The target is a Roadblock/LAMTOR2 domain-containing protein, and the sequence used may be a single domain of it. The site lies where the two ends of its chain meet, taking in parts of the terminal helices, hydrophobic strand residues and a glycine-rich loop. The binder is a 117-residue nanobody. Every structure and binding outcome described here is computed, and none is measured.

Target sequence: MSTALDLITRVRGVRGAMLVSADDGIVIAEQLMEGIKGGAVAALAASLAGRLRRAMEAAGTGTSVFWHLQAEQGALLVVPDGNSSVAGGGGILVVAVAEPDVNIGLVRLELLRVAETVV

Starting nanobody: QVQLVESGGGLVQAGDSLRLSCAASGRRVTVDSVGWFRQAPGKERERVASIILLVNKKDYADSVKGRFTISRDNAKRTLYLQMNTLKPEDTAVYYCAARAIDGTVYWGQGTQVTVSS

In silico complex, binder last:
Amino acid sequence: MSTALDLITRVRGVRGAMLVSADDGIVIAEQLMEGIKGGAVAALAASLAGRLRRAMEAAGTGTSVFWHLQAEQGALLVVPDGNSSVAGGGGILVVAVAEPDVNIGLVRLELLRVAETVV
Amino acid sequence: QVQLVESGGGLVQAGDSLRLSCAASGRRVTVDSVGWFRQAPGKERERVASIILLVNKKDYADSVKGRFTISRDNAKRTLYLQMNTLKPEDTAVYYCAARAIDGTVYWGQGTQVTVSS
């Protein structure tokens, strides 16, 4: 089977996609361009997801459903699977690494589609 | 790792309805399909209904089309099979299954459904 990650990586401007365990930052699956350090990205994404969950709870705004970090040379886009806000719950993060000018809306849609494969 | 547990089986009369549940617990895993299978005594296990998760495509065995409905609630980590208009031929042990991306298939232990005339 072609991986679900193909849906994400075929979007123009996406350099890579990953499935990451939210509670320990371990890479479950990846499709990355050369030079992207998947383990480091995964660990960072898991750490940020945890902090964002706590911040959103403190703000009373509800569960994070999508987040996007823009940098000079790229972007990081993440959809948690709806359950990755549970401490120690073992949720999955769907992660894209992309060019700074990527179509964010389109990437978000594909990340959401892939998130539906997590059980 | 991931564990699947079925519930909701029992003894019913022809024409009755039952709803089966399959609860997932343990570590979250990424799968390409989930489904219900059944095995009647002396017969091979057969697919009853399945969902290909990426495209949300549901498929049913001809013998249950129009009577059974597969669904899931991802927030509750639960797969359902609504079985309407049950027939004695539906008598079997029903199993839920999930097929991981790496090809591994996780099975529940099964729940007995018995339909009397």
């Amino acid at each position: 089977m072609s991986t679900a990650l193909d849906l994400i990586t075929r979007v123009r401007g996406v350099r890579g996609a990953m499935l990451v365990s939210a509670d320990d930052g371990i890479v479950i699956a990846e499709q990355l361009m050369e030079g992207i350090k998947g383990g480091a990205v995964a660990a960072l994404a898991a750490s940020l997801a945890g902090r964002l969950r706590r911040a959103m709870e403190a703000a009373g705004t509800g569960t994070s459903v999508f987040w996007h970090l823009q940098a000079e040379q790229g972007a990081l886009l993440v959809v948690p699977d709806g359950n990755s806000s549970v401490a120690g719950g073992g949720g999955i993060l769907v992660v894209a690494v992309a060019e700074p000018d990527v179509n964010i809306g389109l990437v978000r849609l594909e990340l959401l589609r892939v998130a539906e494969t997590v059980v | 790792q991931v564990q699947l547990v079925e519930s909701g089986g029992g003894l019913v009369q022809a024409g009755d309805s039952l709803r089966l549940s399959c609860a997932a617990s343990g570590r979250r895993v990424t799968v390409d399909s989930v489904g219900w299978f059944r095995q009647a005594p002396g017969k091979e296990r057969e697919r009853v209904a399945s969902i290909i998760l990426l495209v949300n495509k549901k498929d049913y065995a001809d013998s249950v089309k129009g009577r059974f409905t597969i669904s899931r609630d991802n927030a509750k980590r639960t797969l359902y099979l609504q079985m309407n208009t049950l027939k004695p031929e539906d008598t079997a042990v029903y199993y839920c299954a999930a097929r991981a991306i790496d090809g591994t298939v996780y099975w529940g232990q099964g729940t007995q459904v018995t339909v009397s005339s």

Numbering is sequential along each chain and follows no antibody scheme. In the starting model, CDR1 runs beside the target's C-terminus. Binder Val29 and Val31 form backbone hydrogen bonds with target Val119 and Thr117, and binder Arg28 forms a salt bridge with target Asp81. Leu53 and Leu54 of CDR2 rest on the target's helices, while framework Arg72 pairs with target Glu116. Each step applies mutations to the running best, initially this design.

The first step, R27D+L53F, gives a binder predicted to be poorer than the running best. Binder Arg27 only grazes target Ser21 and Asp24, and binder Leu53 rests on target Thr117. The variant cannot be placed reliably. An acid near Asp24 or a bulky ring against Thr117 could be responsible, but the effects are not separated.

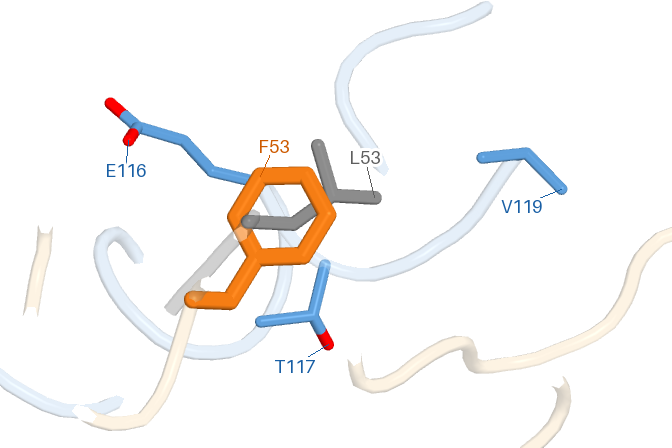
L53F near target Glu116, Thr117 and Val119, with the old side chain gray, the new one orange and target residues blue. Only one of the repeated predictions is pictured each time, with dashes for its possible hydrogen bonds; some don't hold up in repeat predictions, and the text doesn't count them.

Given V31L, the model expects diminished binding. Binder Val31 pairs its backbone with target Thr117 and lays its side chain on target Val119, whereas the leucine variant has no dependable binding geometry. A compact, beta-branched residue may suit this strand-like pairing better.

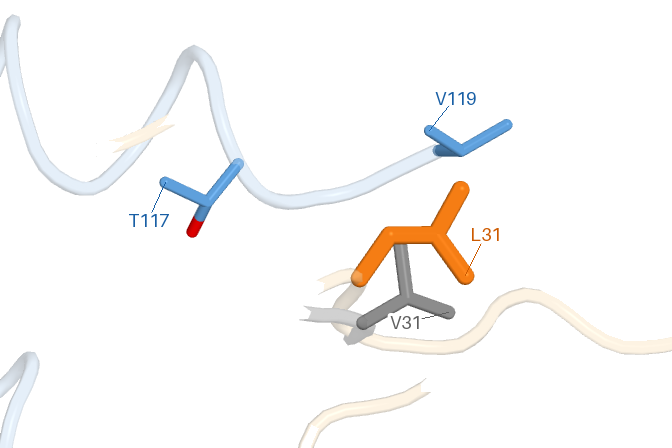
V31L beside target Thr117 and Val119.

R28L+I101L is predicted to render the binder less potent. Besides its salt bridge, binder Arg28 contacts target Ile92, Val118 and Val119, while Ile101 of CDR3 just brushes target Met1. Leucine cannot keep the charge pair, but the variant's placement is uncertain and neither mutation can be blamed alone.

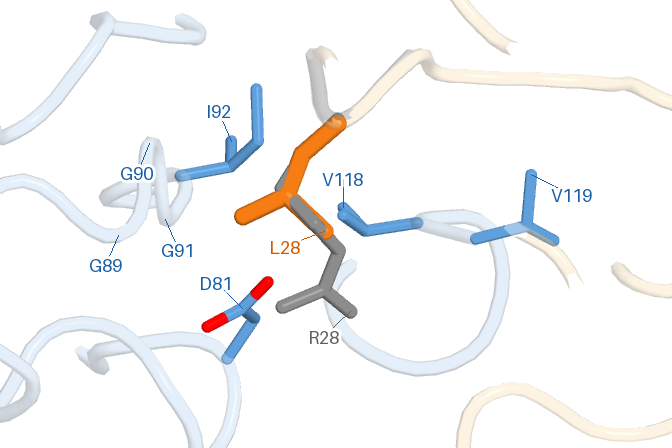
R28L, laid onto the earlier design's pose, near target Asp81, Ile92, Val118 and Val119.

In the L54F variant, the binder's modelled hold on the target is weaker. Binder Leu54 fits among target Ala4, Leu7 and Thr117, and with phenylalanine no convincing complex emerges. The rigid ring may be too large for this spot between the helices.

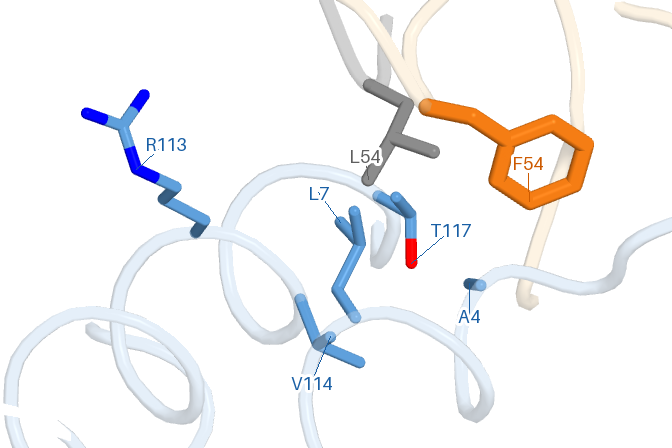
L54F among target Ala4, Leu7 and Thr117.

If T30V is made, the binder is predicted to bind better, and the variant becomes the running best. Binder Thr30 touches target Leu19 and Thr117; valine keeps Leu19 and exchanges Thr117 for Ile92. Replacing a hydroxyl with a methyl preserves the shape and plausibly suits these nonpolar strand residues.

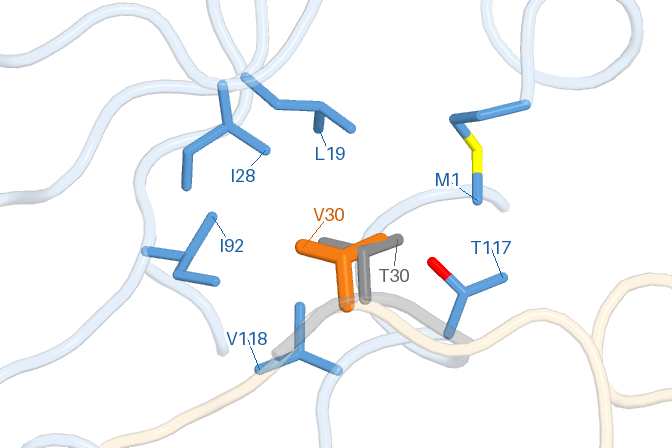
T30V near target Leu19, Ile92 and Thr117.

R28F yields a poorer predicted binder than the running best, in which binder Arg28 pairs with target Asp81 and lies against Gly91, Val118 and Val119. Phenylalanine reaches target Asn83 and Ile92 but gives up Asp81 and Val119, and binder Val30 loses Ile92. The ring may intrude on its neighbor's packing while offering Asp81 no polar partner.

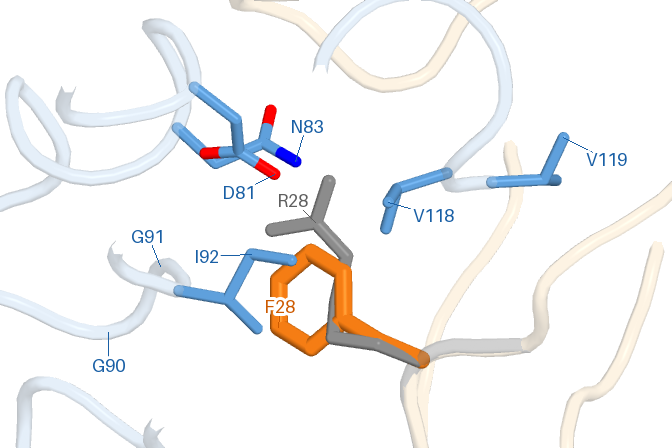
R28F near target Asp81, Asn83 and Ile92, with the old binder laid onto the new pose.

With R28Y+V29F, expected binding is reduced. Binder Tyr28 contacts target Ile92, Val118 and Val119 without engaging Asp81. Binder Phe29 keeps the backbone bond to Val119 and adds side-chain contact with it. However, binder Val30 loses target Ile92 and binder Leu54 loses target Ala4, suggesting that the rings shift the interface.

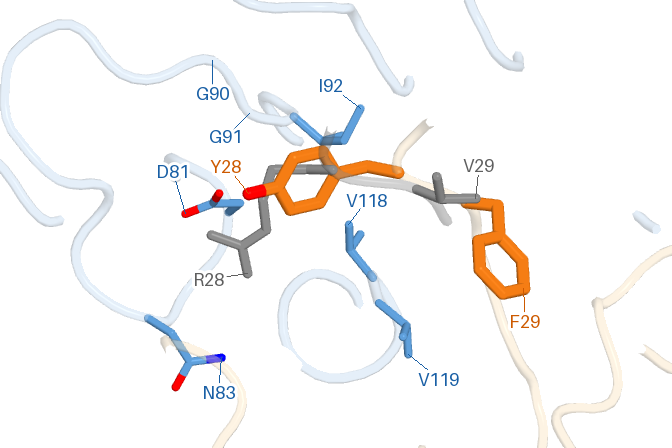
R28Y+V29F near target Asp81, Ile92 and Val119.

R28L alone makes the binder less potent in the prediction. Leucine touches target Asn83, Gly91, Ile92 and Val118, and the Asp81 salt bridge and Val119 contact disappear. Since no losses appear elsewhere, nonpolar packing at this position seems a poor substitute for a polar link to Asp81.

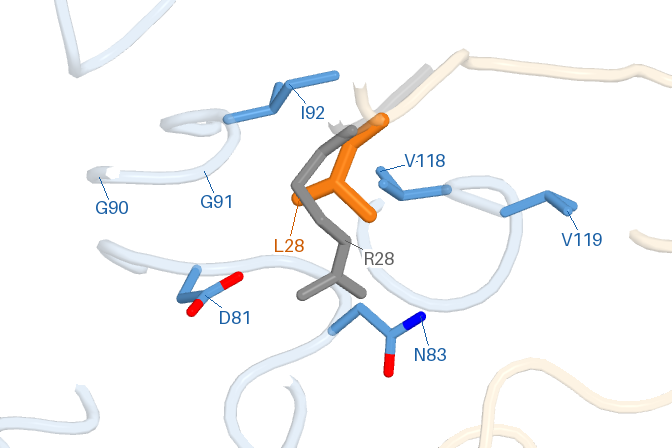
R28L near target Asp81, Asn83, Ile92 and Val118.

The L54V+R99D variant has a weaker computed hold. Binder Val54 retains target Ala4, Leu7 and Thr117 but misses Thr3, which leucine reaches in the running best. Binder Arg28 also trades target Val119 for Asn83. Binder position 99 has no stable contact as either residue, though its charge reversal could still contribute.

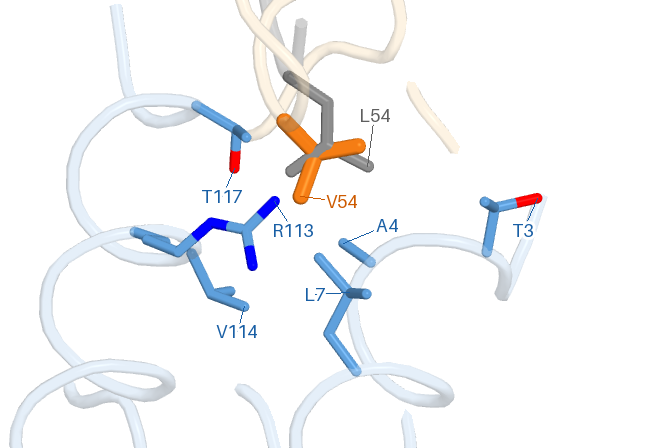
L54V among target Thr3, Ala4, Leu7 and Thr117.

If R28Y+V29I is made, binding is predicted to be worse. Tyrosine lies against target Ile28, Ile92 and Val118, with no bond to Asp81, while binder Ile29 preserves the backbone bond to Val119. Binder Val30 loses both target Leu19 and Ile92, and binder Leu54 loses target Ala4. Every variant with a ring at binder position 28 so far disturbs Val30, which points to crowding.

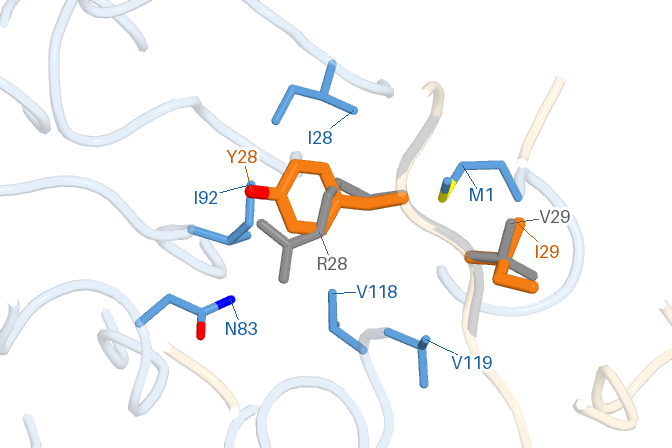
R28Y+V29I near target Ile28, Ile92 and Val119, with the old binder laid onto the new pose.

V30I+L54S is expected to be a poorer binder than the running best. Binder Ile30 keeps target Leu19 but not Ile92. Binder Ser54 gains a hydrogen bond involving the backbone at target Arg113 but abandons leucine's packing against both helices, and binder Ile101 loses its contact with target Met1. The new bond apparently cannot offset these combined losses.

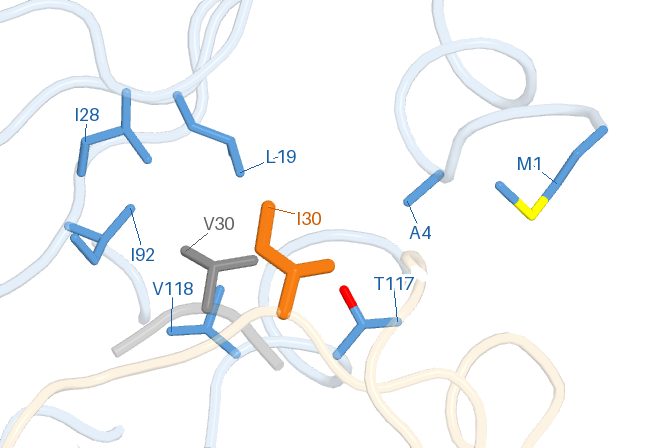
V30I near target Leu19, Ile28 and Ile92.

Given I101V, the model expects binding to decline. In the running best, binder Ile101 sits against target Met1, which the shorter valine only skims. Binder Arg28 again swaps target Val119 for Asn83. The extra carbon of isoleucine appears useful for reaching the target's N-terminus.

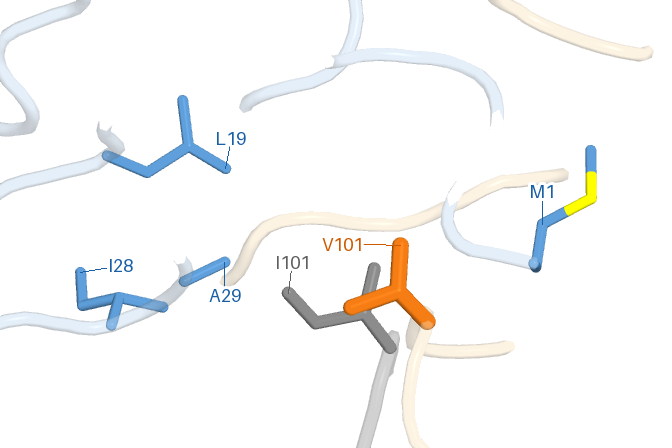
I101V near target Met1, Leu19 and Ile28.

R28F+L53R renders the binder far less potent by prediction. The mutations remove the salt bridge to target Asp81 and put a long, charged side chain where leucine meets target Thr117. No trustworthy arrangement is found. R28F alone causes a smaller drop, so L53R probably adds to the penalty.

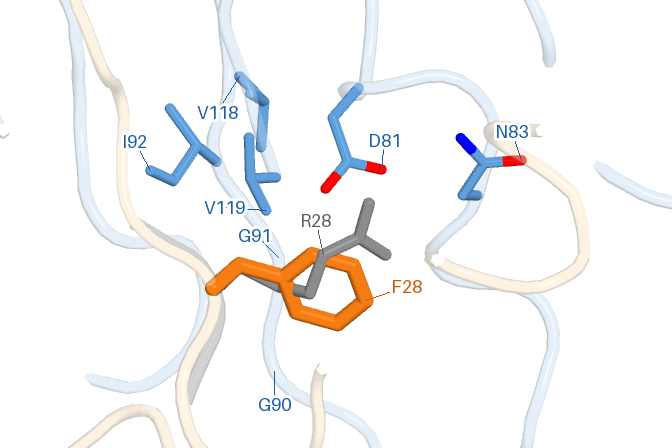
R28F, laid onto the earlier design's pose, near target Asp81, Asn83 and Ile92.

In the R28V+V29M variant, the predicted hold is weaker. Binder Val28 touches target Ile92 and Val118 but loses arginine's contacts with Asp81, Gly91 and Val119. Binder Met29 maintains the backbone bond to Val119. The result is consistent with a need for polarity at position 28, although methionine's effect is not isolated.

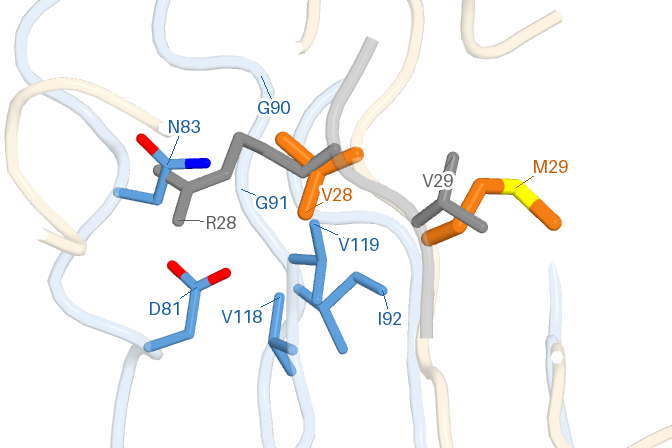
R28V+V29M near target Asp81, Ile92, Val118 and Val119.

With R28I+V30P, the binder is predicted to bind far worse, and its position on the target is unresolved. The salt bridge to target Asp81 is removed, along with the valine that contacts target Leu19 and Ile92. Proline also constrains the backbone and may distort the segment that pairs with the target's C-terminus.

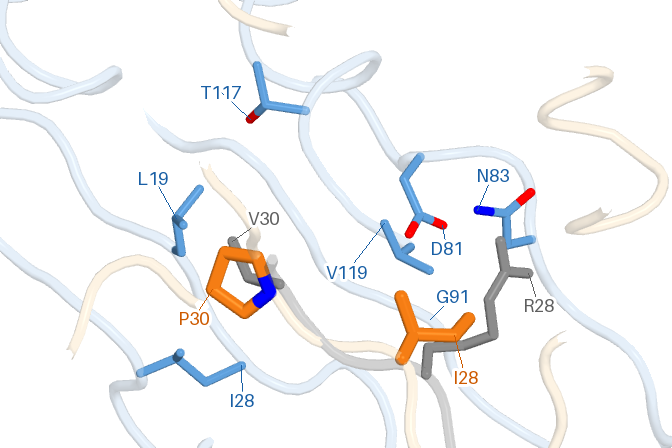
R28I+V30P near target Leu19, Asp81 and Val119.

R28S+V29I gives a far better predicted binder and becomes the running best. In place of the salt bridge, binder Ser28 hydrogen bonds to target Asp81 and Asn83, pairs its backbone with Gly90 and touches Ile92. Binder Ile29 keeps the backbone bond to target Val119. Binder Gly26 gains a backbone hydrogen bond with target Asn83, and binder Arg27 settles against target Gly90. A small polar residue seems to let CDR1 approach the glycine-rich loop. The contacts point to serine, and V29I does not rescue R28Y, but neither mutation is tested alone.

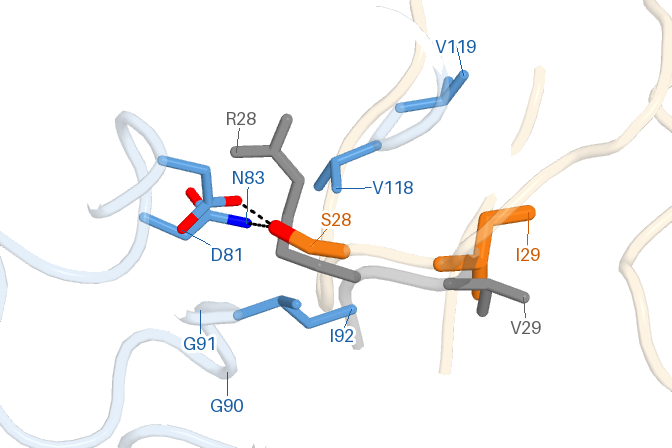
R28S+V29I near target Asp81, Asn83, Gly90 and Val119.

Given D32I, the model expects greatly diminished binding. Binder Asp32 has only marginal contact with target Met1, and isoleucine has no lasting contact, so local packing does not explain the drop. Further along CDR1, Gly26, Arg27 and Ser28 lose their links to target Asn83, Gly90 and Asp81, respectively. Aspartate may help maintain the loop's shape.

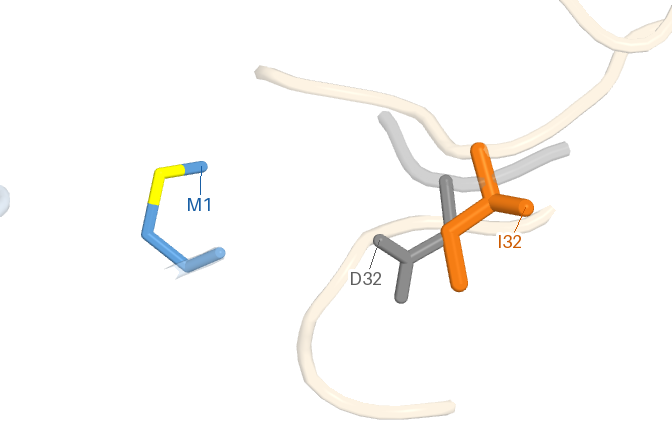
D32I beside target Met1.

L53F+I101M leaves the binder far less potent in the prediction. It replaces the leucine on target Thr117 and the isoleucine on target Met1, and the resulting complex is poorly defined. Both variants containing L53F share this uncertainty, suggesting that the ring fits badly, though each carries another mutation.

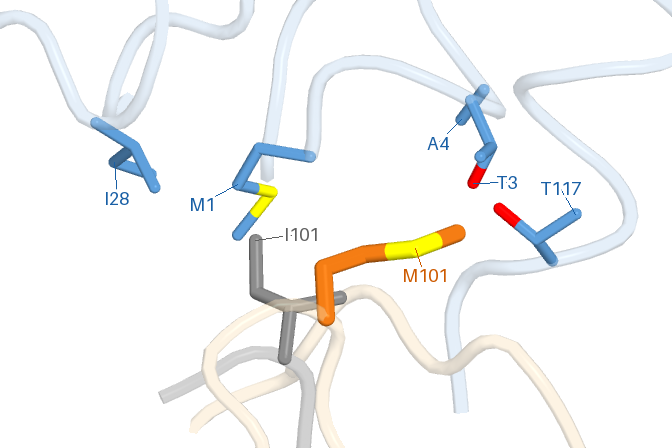
I101M near target Met1, Thr3 and Ala4.

In the R27T variant, the modelled hold is much weaker. Binder Arg27 lies against target Gly90, whereas threonine only grazes target Val119. Binder Gly26 loses its bond with target Asn83, and binder Ser28 loses its backbone bond with Gly90. The long arginine side chain may keep this stretch seated on the target's loop.

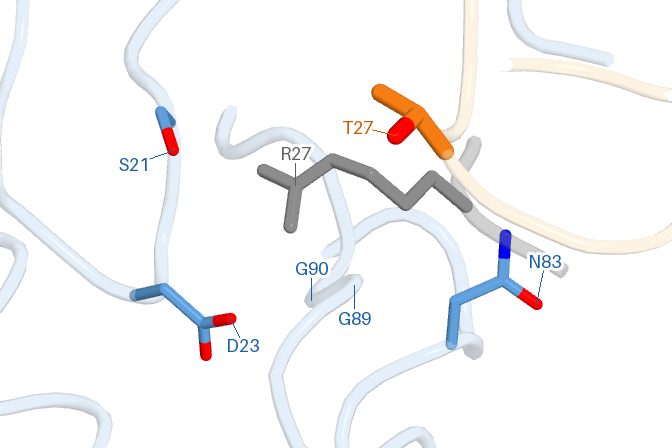
R27T near target Asn83, Gly89 and Gly90.

The best design overall carries R28S+V29I+T30V. It is predicted to bind far better than the starting nanobody, with a confidently modelled interface.

Final sequence: QVQLVESGGGLVQAGDSLRLSCAASGRSIVVDSVGWFRQAPGKERERVASIILLVNKKDYADSVKGRFTISRDNAKRTLYLQMNTLKPEDTAVYYCAARAIDGTVYWGQGTQVTVSS

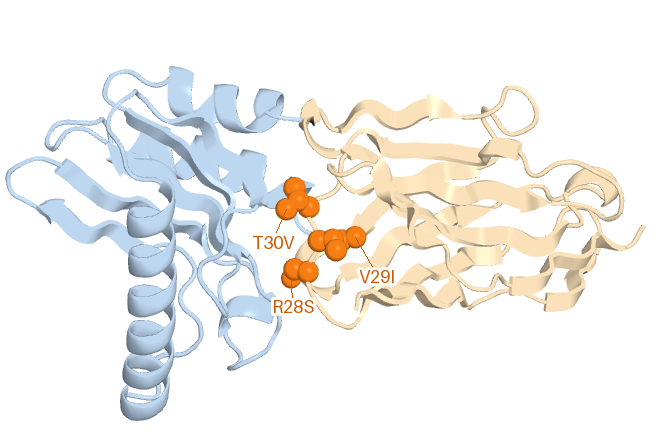
The final complex, with the target pale blue, the binder pale orange and the side chains that differ from the start as orange spheres.

The predictions favor a binder whose CDR1 bridges the target's glycine-rich loop and C-terminus. At binder position 28 they favor a small hydrogen-bonding residue, serine in combination with Ile29, facing target Asp81 and Asn83. It is supported by binder Gly26, Arg27 and, apparently indirectly, Asp32. Binder positions 29 and 31 supply backbone bonds to target Val119 and Thr117, with valine preferred over leucine at 31. Position 30 calls for a compact nonpolar side chain, valine, against target Leu19 and Ile92.

Outside CDR1, the models favor keeping binder Leu53 on target Thr117, Leu54 between the helices and Ile101 on target Met1. Framework Arg72 and Arg77 bond to target Glu116 and the Val119 backbone, respectively, although neither is varied. The predictions argue against aromatic or purely aliphatic residues at position 28, a ring at 54, and shortening Arg27 or Ile101. On the weaker evidence of paired mutations, they also disfavor proline or isoleucine at 30, bulky or charged replacements at 53, and smaller residues at 54.